Swaps in a minibinder against DNA polymerase III subunit epsilon

The target is bacterial DNA polymerase III subunit epsilon.

Target sequence: MYLFFDTETTGIPRNYKAPASDLENWPRLVQIAWLLVDAENREIESAEYIIKPDGFTIPADAARVHGITTAMAAKEGVELGLVLDAASASMSKASTLFAHNISFDEKILGAELLRAGLANLVESKPRRCTMQESTDYCRLPGRYGFKWPTLQELHLKLFNQPLDGAHRALVDVRACARCYFELRRLKVMA

Starting binder sequence: NKKKKKKKKEKKLKKQLKLMIKDAKKYYKALKEGKDDEVEPISKDLFDGLFSAYVSLDKKSDNYEELDKLFSELNELIYKIYEQILKNEKKKQ

Predicted complex (target, then binder):
């Protein structure tokens, strides 16, 4: 079984090389979504949660990107511990974790697990990145070489269709899964 | 052939890191002068580039120390840019 996930956060880390255990380095989780599928891309379970902020606020710059303000998260968010338990249960069923830009998301989720006194289950699983592994396939020109495709750019490249409803975490996770299975069919990803 | 491909990748990464550092210095100066409208497209490329450069670092590389030093310089510049963006947003409020 494969688990696809996506996170929204309060910002960026000070040091991108820091381990997840460097808790003060990593921004806080604001939203997470995941999709657990079988090898044929049939949905087993899915979830989407806004995190109730406890001891932090969401900067305006971050909220402008993902649309979640401190007030929204305080009102509509779920307690982090409950969300981490649900995420861990789903991840334990997966043989591989996927995200579009997983090296960031794995640290965000890993740091939250460690803050909660839980084992960092993310580090125990094989991890795949649809962004990194599709860069040569997309061949988008960029200032520093081939541009690393956004999920929207990858989706357009694969399906000739725009990704509707971008900025909703579960929509993005479902699109990421769709992209992976097409990249596998094309033998771009294993 | 694997050695040749690895050295070619590392040469490309070094060139990319040097260009990103140059661009980051230019963007940081523009942010401090209030000219950020002129450089906003470069900002997105820099943040995406920093992360991609991170995943391209190979601790087993003979050139790791040199690439790591360039990466650390870039990371510090990117974080200064991020802090300046936050400061500028607070002033608009």
């Amino acid at each position: 079984m494969y688990l696809f996930f996506d996170t929204e956060t309060t910002g960026i880390p000070r040091n991108y090389k820091a381990p997840a255990s460097d808790l003060e380095n990593w921004p806080r989780l604001v939203q997470i979504a995941w999709l657990l599928v079988d090898a044929e891309n049939r949905e087993i379970e899915s979830a989407e949660y806004i995190i109730k902020p406890d001891g932090f606020t969401i900067p305006a710059d971050a909220a402008r990107v993902h649309g979640i303000t401190t007030a929204m998260a305080a009102k509509e968010g779920v307690e982090l511990g409950l969300v981490l338990d649900a995420a861990s249960a789903s991840m334990s069923k997966a043989s591989t974790l996927f995200a579009h830009n997983i090296s960031f998301d794995e640290k965000i989720l890993g740091a939250e697990l460690l803050r909660a006194g839980l084992a960092n289950l993310v580090e125990s699983k094989p991890r795949r990145c649809t962004m990194q592994e599709s860069t040569d396939y997309c061949r988008l020109p960029g200032r520093y070489g081939f541009k690393w495709p956004t999920l929207q750019e990858l989706h357009l490249k694969l399906f000739n269709q725009p990704l509707d409803g971008a900025h909703r975490a579960l929509v993005d996770v479902r699109a990421c899964a769709r992209c992976y299975f097409e990249l596998r069919r094309l033998k771009v990803m294993a | 052939n694997k050695k040749k491909k690895k050295k070619k990748k590392e040469k490309k990464l070094k060139k990319q890191l040097k260009l990103m550092i140059k661009d980051a210095k230019k963007y940081y100066k523009a942010l401090k002068e209030g000219k950020d409208d002129e450089v906003e497209p470069i900002s997105k490329d820099l943040f995406d580039g920093l992360f991609s450069a991170y995943v391209s670092l190979d601790k087993k590389s003979d050139n790791y120390e040199e690439l790591d030093k360039l990466f650390s310089e870039l990371n510090e510049l990117i974080y200064k840019i991020y802090e300046q963006i936050l400061k500028n947003e607070k002033k608009k409020q």

Every structure here is a prediction, and every verdict on binding comes from computation rather than experiment.

The first mutant, D23E+G49A+F71K, underperforms the starting design in silico by a wide margin, and the model cannot place it reliably on the target. In the starting design, which serves as the reference, D23 on the binder's first helix forms a salt bridge with target R143 and a hydrogen bond with target Y144. G49 on the second helix has no consistent contact, while F71 on the third lies against target Y16 and K17. Glutamate keeps the charge at 23 but lengthens the reach, alanine adds bulk at 49, and lysine replaces a ring with a positive charge beside target K17. The last looks the least suitable chemically, but any of the swaps could be responsible.

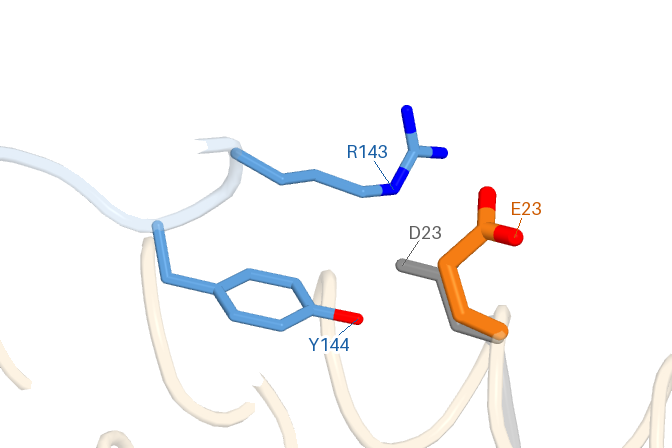
D23E near target R143 and Y144, with the mutant laid onto the earlier pose; close-ups show the old side chain in gray, the new one in orange and target residues in blue. In every panel, a dashed line is a polar contact in that particular model; the text counts only contacts that most of the models share.

D48E+F51Y+S72D ranks about level with the reference. On the second helix, D48 has no regular partner, and the longer glutamate only grazes target K147 and W148. Binder F51 sits among target Y16, N101, S103 and F104; as tyrosine it keeps Y16 and F104 and meets W148. On the third helix, S72D trades a hydrogen bond to target K17 for a salt bridge. The new charge pair brings no net gain in this combination, and the swaps are not kept.

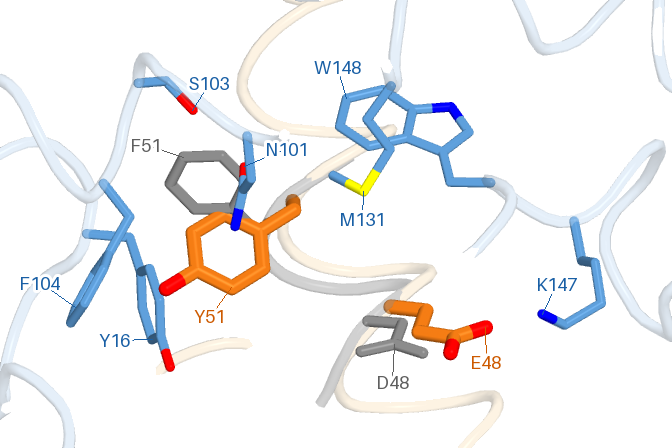
F51Y and D48E with target Y16, N101, S103, F104, M131, K147 and W148.

With F51Y alone, the modelled interface is essentially as good as before. The tyrosine stays against target Y16 but gives up the phenylalanine's contacts with N101, S103 and F104. Since the ranking holds, the site appears to accept either ring, and the added hydroxyl offers no evident advantage by itself. The starting design remains the reference.

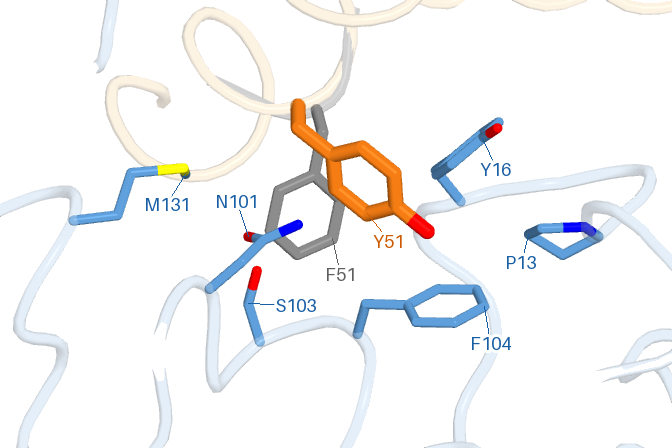
F51Y with target P13, Y16, N101, S103, F104 and M131.

Y82E makes the modelled interaction much weaker. Y82, on the third helix, rests against I12 in a target loop. Glutamate still touches I12, but it offers less nonpolar surface and brings a negative charge close to target D61. Binder Y79, a helical turn away, also loses its contacts with target I12 and P13. Charge repulsion and poorer cover for this hydrophobic patch probably both contribute, and Y82 stays.

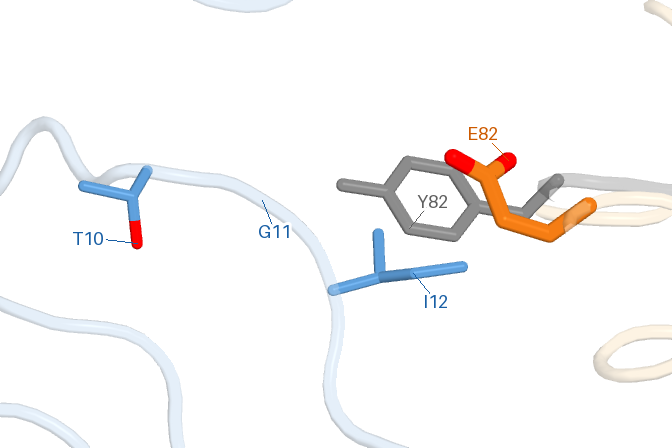
Y82E beside target T10, G11 and I12.

The K87E mutant neither outperforms nor underperforms the reference in silico. Position 87 is also on the third helix, but neither lysine nor glutamate makes a lasting contact with the target there. That likely explains why a full charge reversal passes unnoticed, and the swap is set aside.

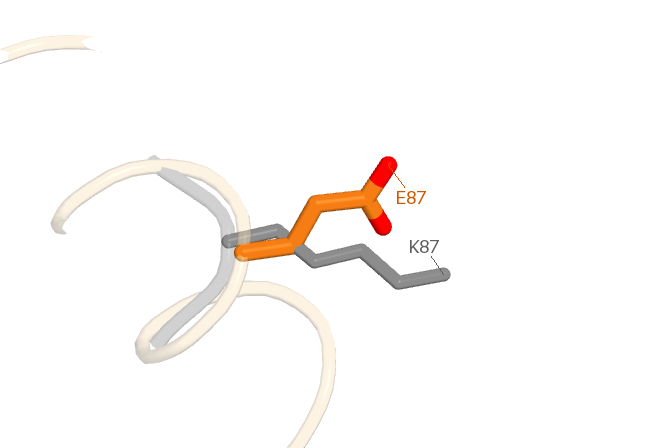
K87E, with no target residue close enough to be drawn.

S52A leaves the ranking about where it was. The serine, on the second helix, both touches target W148 and forms a hydrogen bond with it. Alanine keeps the touch and loses the bond, which suggests that this bond adds little and that a small nonpolar side chain serves equally well. The reference keeps its serine.

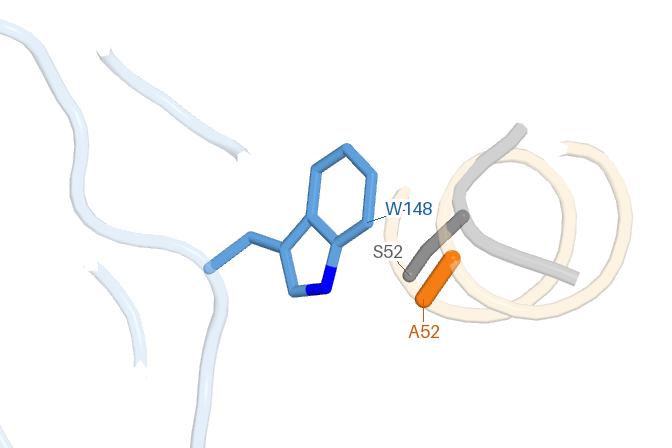
S52A next to target W148.

D48N+L50I+F51Y outperforms the reference in silico. All these swaps lie on the second helix. Where D48 had no stable contact, the neutral asparagine lies against target W148 and forms a hydrogen bond to its backbone; unlike a carboxylate, an amide can donate such bonds as well as accept them. I50 touches target Y16 as leucine did, and Y51 sits among target Y16, N101, F104 and W148. Elsewhere, binder L57 reaches target K17, while binder Q16 loses its hydrogen bond to the target Y144 backbone and binder S52 loses its bond to W148.

Because F51Y alone changed little, the gain presumably involves D48N, L50I or the combination, but no mutant separates these possibilities. All three swaps are carried forward in the new reference.

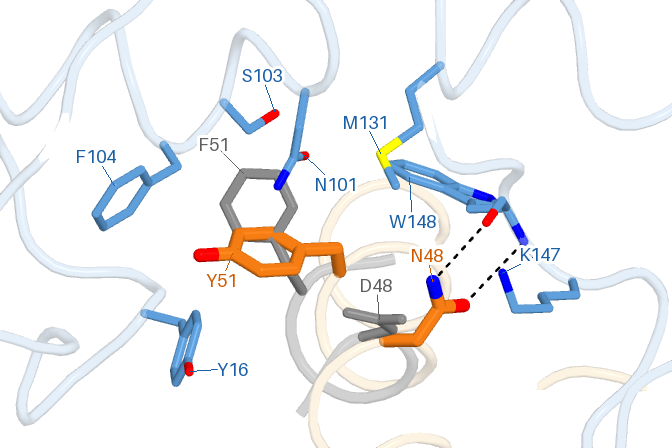
F51Y and D48N with target Y16, N101, S103, F104, M131, K147 and W148.

M20I ranks far lower than this reference and yields no trustworthy bound structure. M20, on the first helix, lies against the ring of target Y144. Methionine is long and flexible, whereas isoleucine is shorter and branches next to the backbone, so it may fail to reach the ring or may disturb the binder's own helix packing. Hydrophobicity alone is apparently not enough here, and methionine is retained.

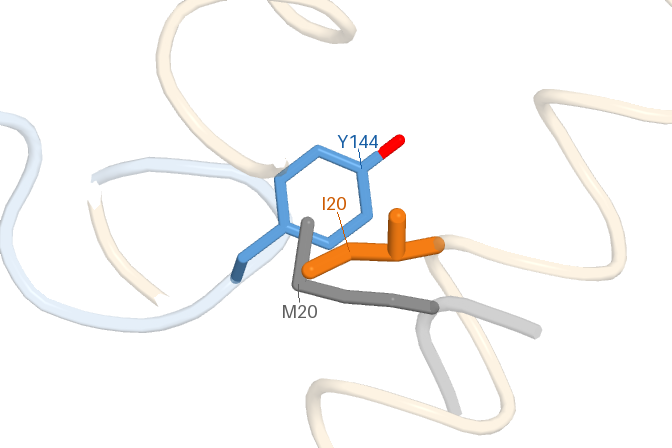
M20I beside target Y144.

Swapping the last residue, Q93H, has no appreciable effect on the modelled interaction. The glutamine, in the binder's tail, only brushes target A60, and histidine finds no regular partner. There seems to be little to lose at this position, and the reference is unchanged.

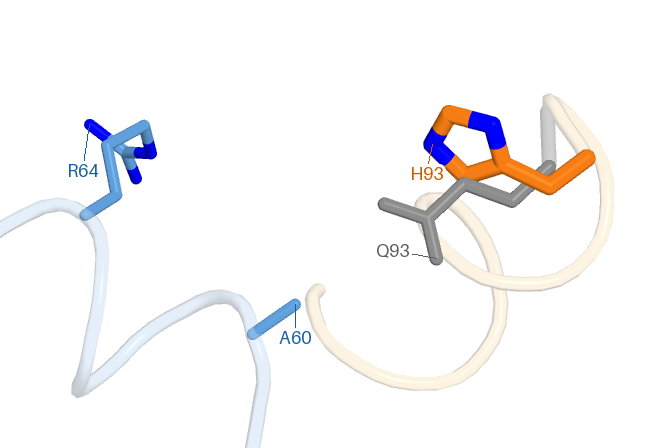
Q93H with target A60 and R64.

With N75A, the modelled interface deteriorates. N75, on the third helix, forms hydrogen bonds to the backbone of target R14 and Y16. Alanine cannot make them and is left in faint contact with Y16. The binder also shifts: its Q16 bonds to the target Y144 backbone again, and its Q16 and L46 meet W148, but its D45 leaves Y144, its N48 loses the bond to W148 and its I50 leaves target Y16. The likely reading is that the asparagine anchors the third helix to the target loop and that the new contacts do not make up for its loss. N75 stays.

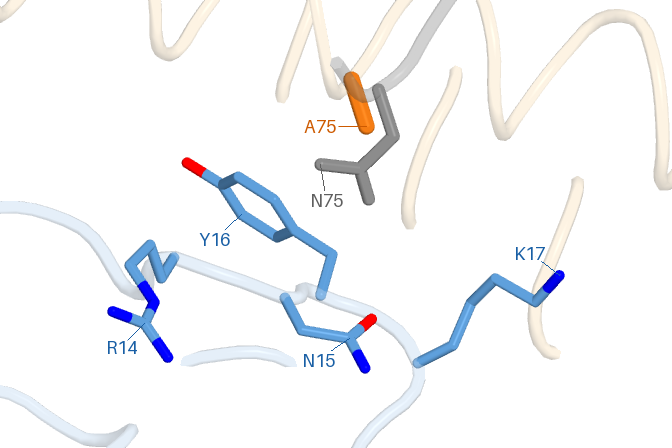
N75A against the target loop of R14, N15, Y16 and K17.

L46D makes the modelled interaction stronger. This second-helix position touches target Y144 as either leucine or aspartate, so the main contact changes lie elsewhere. Binder D45 leaves Y144 and forms a salt bridge with target K147, while binder Q16 regains its hydrogen bond to the Y144 backbone and lies against W148. In exchange, binder N48 loses its backbone bond to W148 and binder I50 leaves target Y16.

An extra negative charge may suit a target loop that carries R143 and K147, although D46 forms no salt bridge itself. Much of the same rearrangement accompanied N75A, so these contacts only partly explain the gain. L46D joins the earlier swaps in the reference.

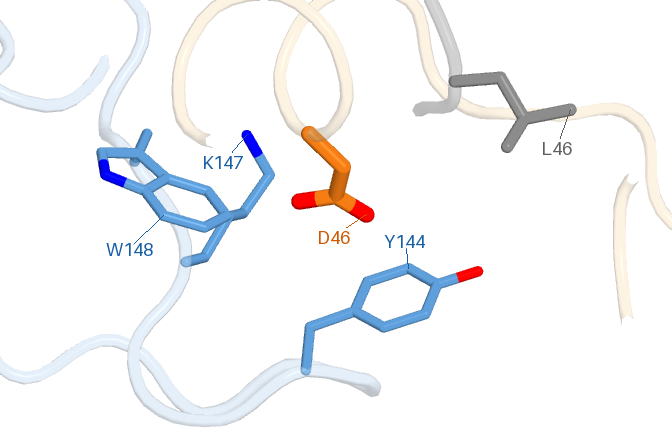
L46D with target Y144, K147 and W148, with the old binder laid onto the new pose.

L19W performs on a par with the updated reference in silico. L19, on the first helix, touches target R143 and Y144, and tryptophan keeps only Y144. There is evidently room for a large ring, but the extra surface brings no benefit, and the swap is not adopted.

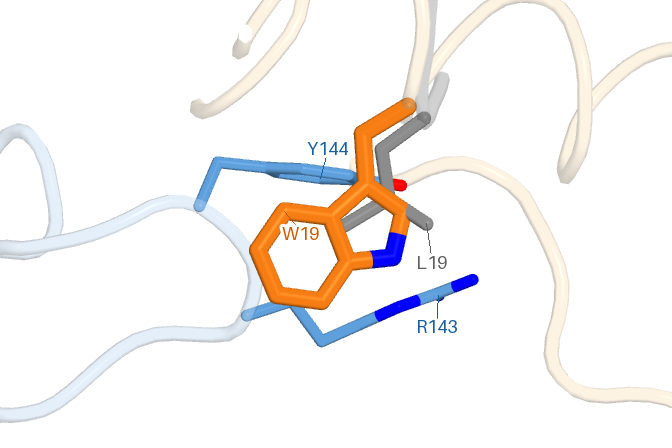
L19W near target R143 and Y144.

At the same position, L19Q also holds the ranking roughly steady. Glutamine likewise keeps target Y144 and loses R143, and farther away binder Y51 loses a hydrogen bond to the backbone of target S103. With leucine, tryptophan and glutamine all performing alike, position 19 appears far less selective than its neighbour M20. Leucine remains in the reference.

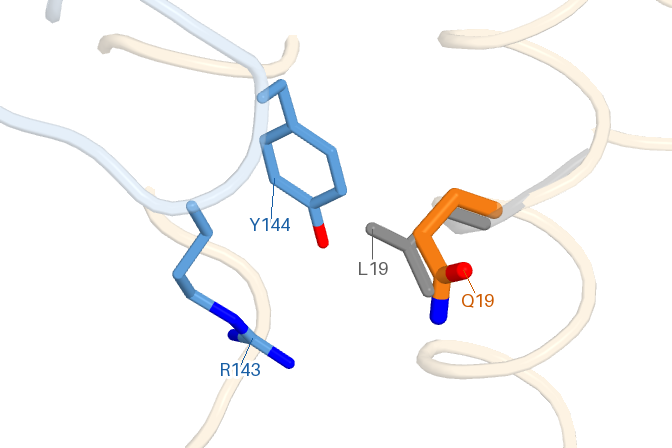
L19Q near target R143 and Y144.

D45Q+Y51I+F71Y underperforms severely in silico, with no dependable placement on the target. Neutral glutamine at 45 cannot keep the salt bridge to target K147. Binder Y51 lies against target Y16, S103 and F104 and forms hydrogen bonds to the backbone of Y16 and S103, a role for which isoleucine has neither the ring nor the hydroxyl. F71Y adds a hydroxyl to the ring that meets target Y16 and K17. Each is a plausible liability, but their effects cannot be separated, and none is kept.

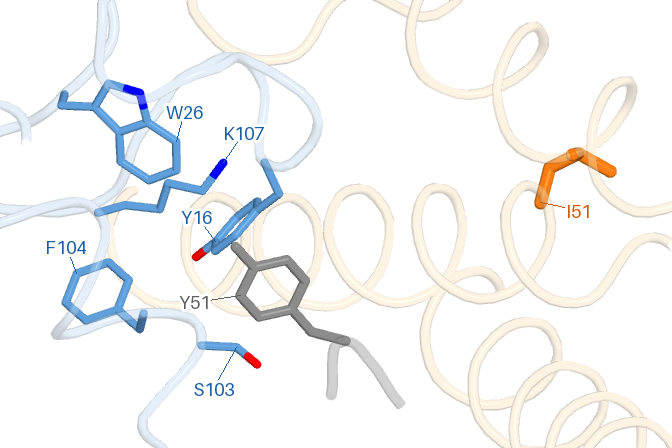
Y51I with target Y16, W26, S103, F104 and K107, with the mutant laid onto the earlier pose.

The modelled interface deteriorates sharply with D46L+Y82E+E89L. Leucine at 46 still touches target Y144, and E82 again meets target I12 with its charge close to D61. On the third helix, E89L replaces a like-charge approach to target D61 with a nonpolar contact but sacrifices a salt bridge to R64. The binder shifts, losing the contacts of its Q16 with Y144's backbone and W148 and the salt bridge from its D45 to K147, while its D45 returns to Y144 and its N48 to W148. Y82E was very costly alone and D46L undoes a gain, so those two could account for the drop, leaving the effect of E89L unknown. The reference stands.

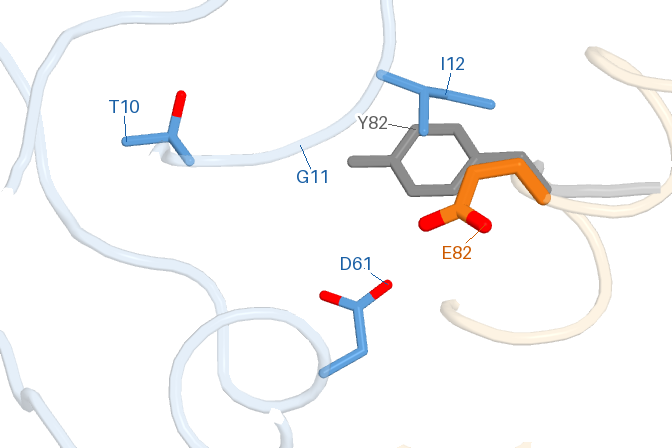
Y82E with target T10, G11, I12 and D61.

F47Y+F71Y+L86V ranks far below the reference, and its position on the target is uncertain. Binder F47 on the second helix and F71 on the third both lie against target Y16, with F71 also touching K17. Added hydroxyls could crowd these contacts or end up buried without partners. On the third helix, valine may be too short to reach target D61 as L86 does, and it is less favorable in a helix. Every mutant that alters F71 ranks far lower, which casts suspicion on such swaps, but F71 is never changed alone. These swaps are also dropped.

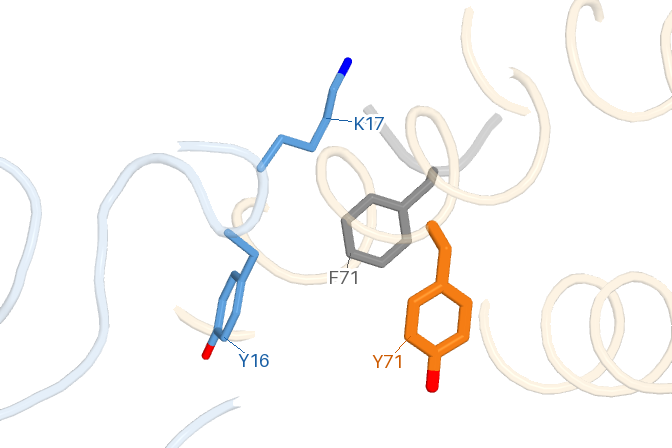
F71Y beside target Y16 and K17, with the mutant laid onto the earlier pose.

The best design overall is therefore L46D+D48N+L50I+F51Y, with all its swaps on the second helix. It ranks far higher than the starting design, and its interface is predicted with confidence.

Final binder sequence: NKKKKKKKKEKKLKKQLKLMIKDAKKYYKALKEGKDDEVEPISKDDFNGIYSAYVSLDKKSDNYEELDKLFSELNELIYKIYEQILKNEKKKQ

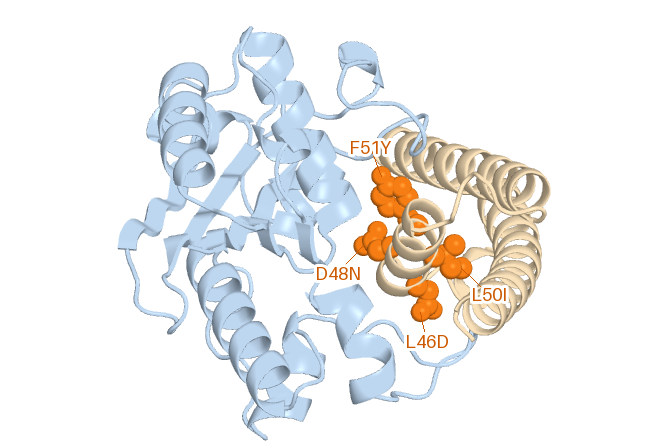
The whole final complex, with the target in pale blue, the binder in pale orange and the side chains that differ from the start as orange spheres.

The predictions favor a binder that holds two target loops. Along the loop from I12 to K17, single swaps support an asparagine at binder position 75 to bond with the backbone and a tyrosine at 82 to cover I12. The best design also places Y79 on this loop, surrounds target Y16 with the rings of F47, Y51 and F71, and meets target K17 with D68 and S72, though the need for each is less directly tested. Position 51 accepts phenylalanine or tyrosine in the starting design.

At the loop from R143 to W148, the predictions favor methionine over isoleucine at binder position 20 and aspartate over leucine at 46, with binder D23 and D45 pairing with target R143 and K147. N48, I50 and Y51 are supported as a set. Binder positions 19, 52, 87 and 93 tolerate the swaps tried without benefiting from them. The predictions argue against a β-branched residue at 20, loss of the amide at 75 and a negative charge at 82 near target D61, and they counsel caution with any combination that alters the aromatic cluster around target Y16.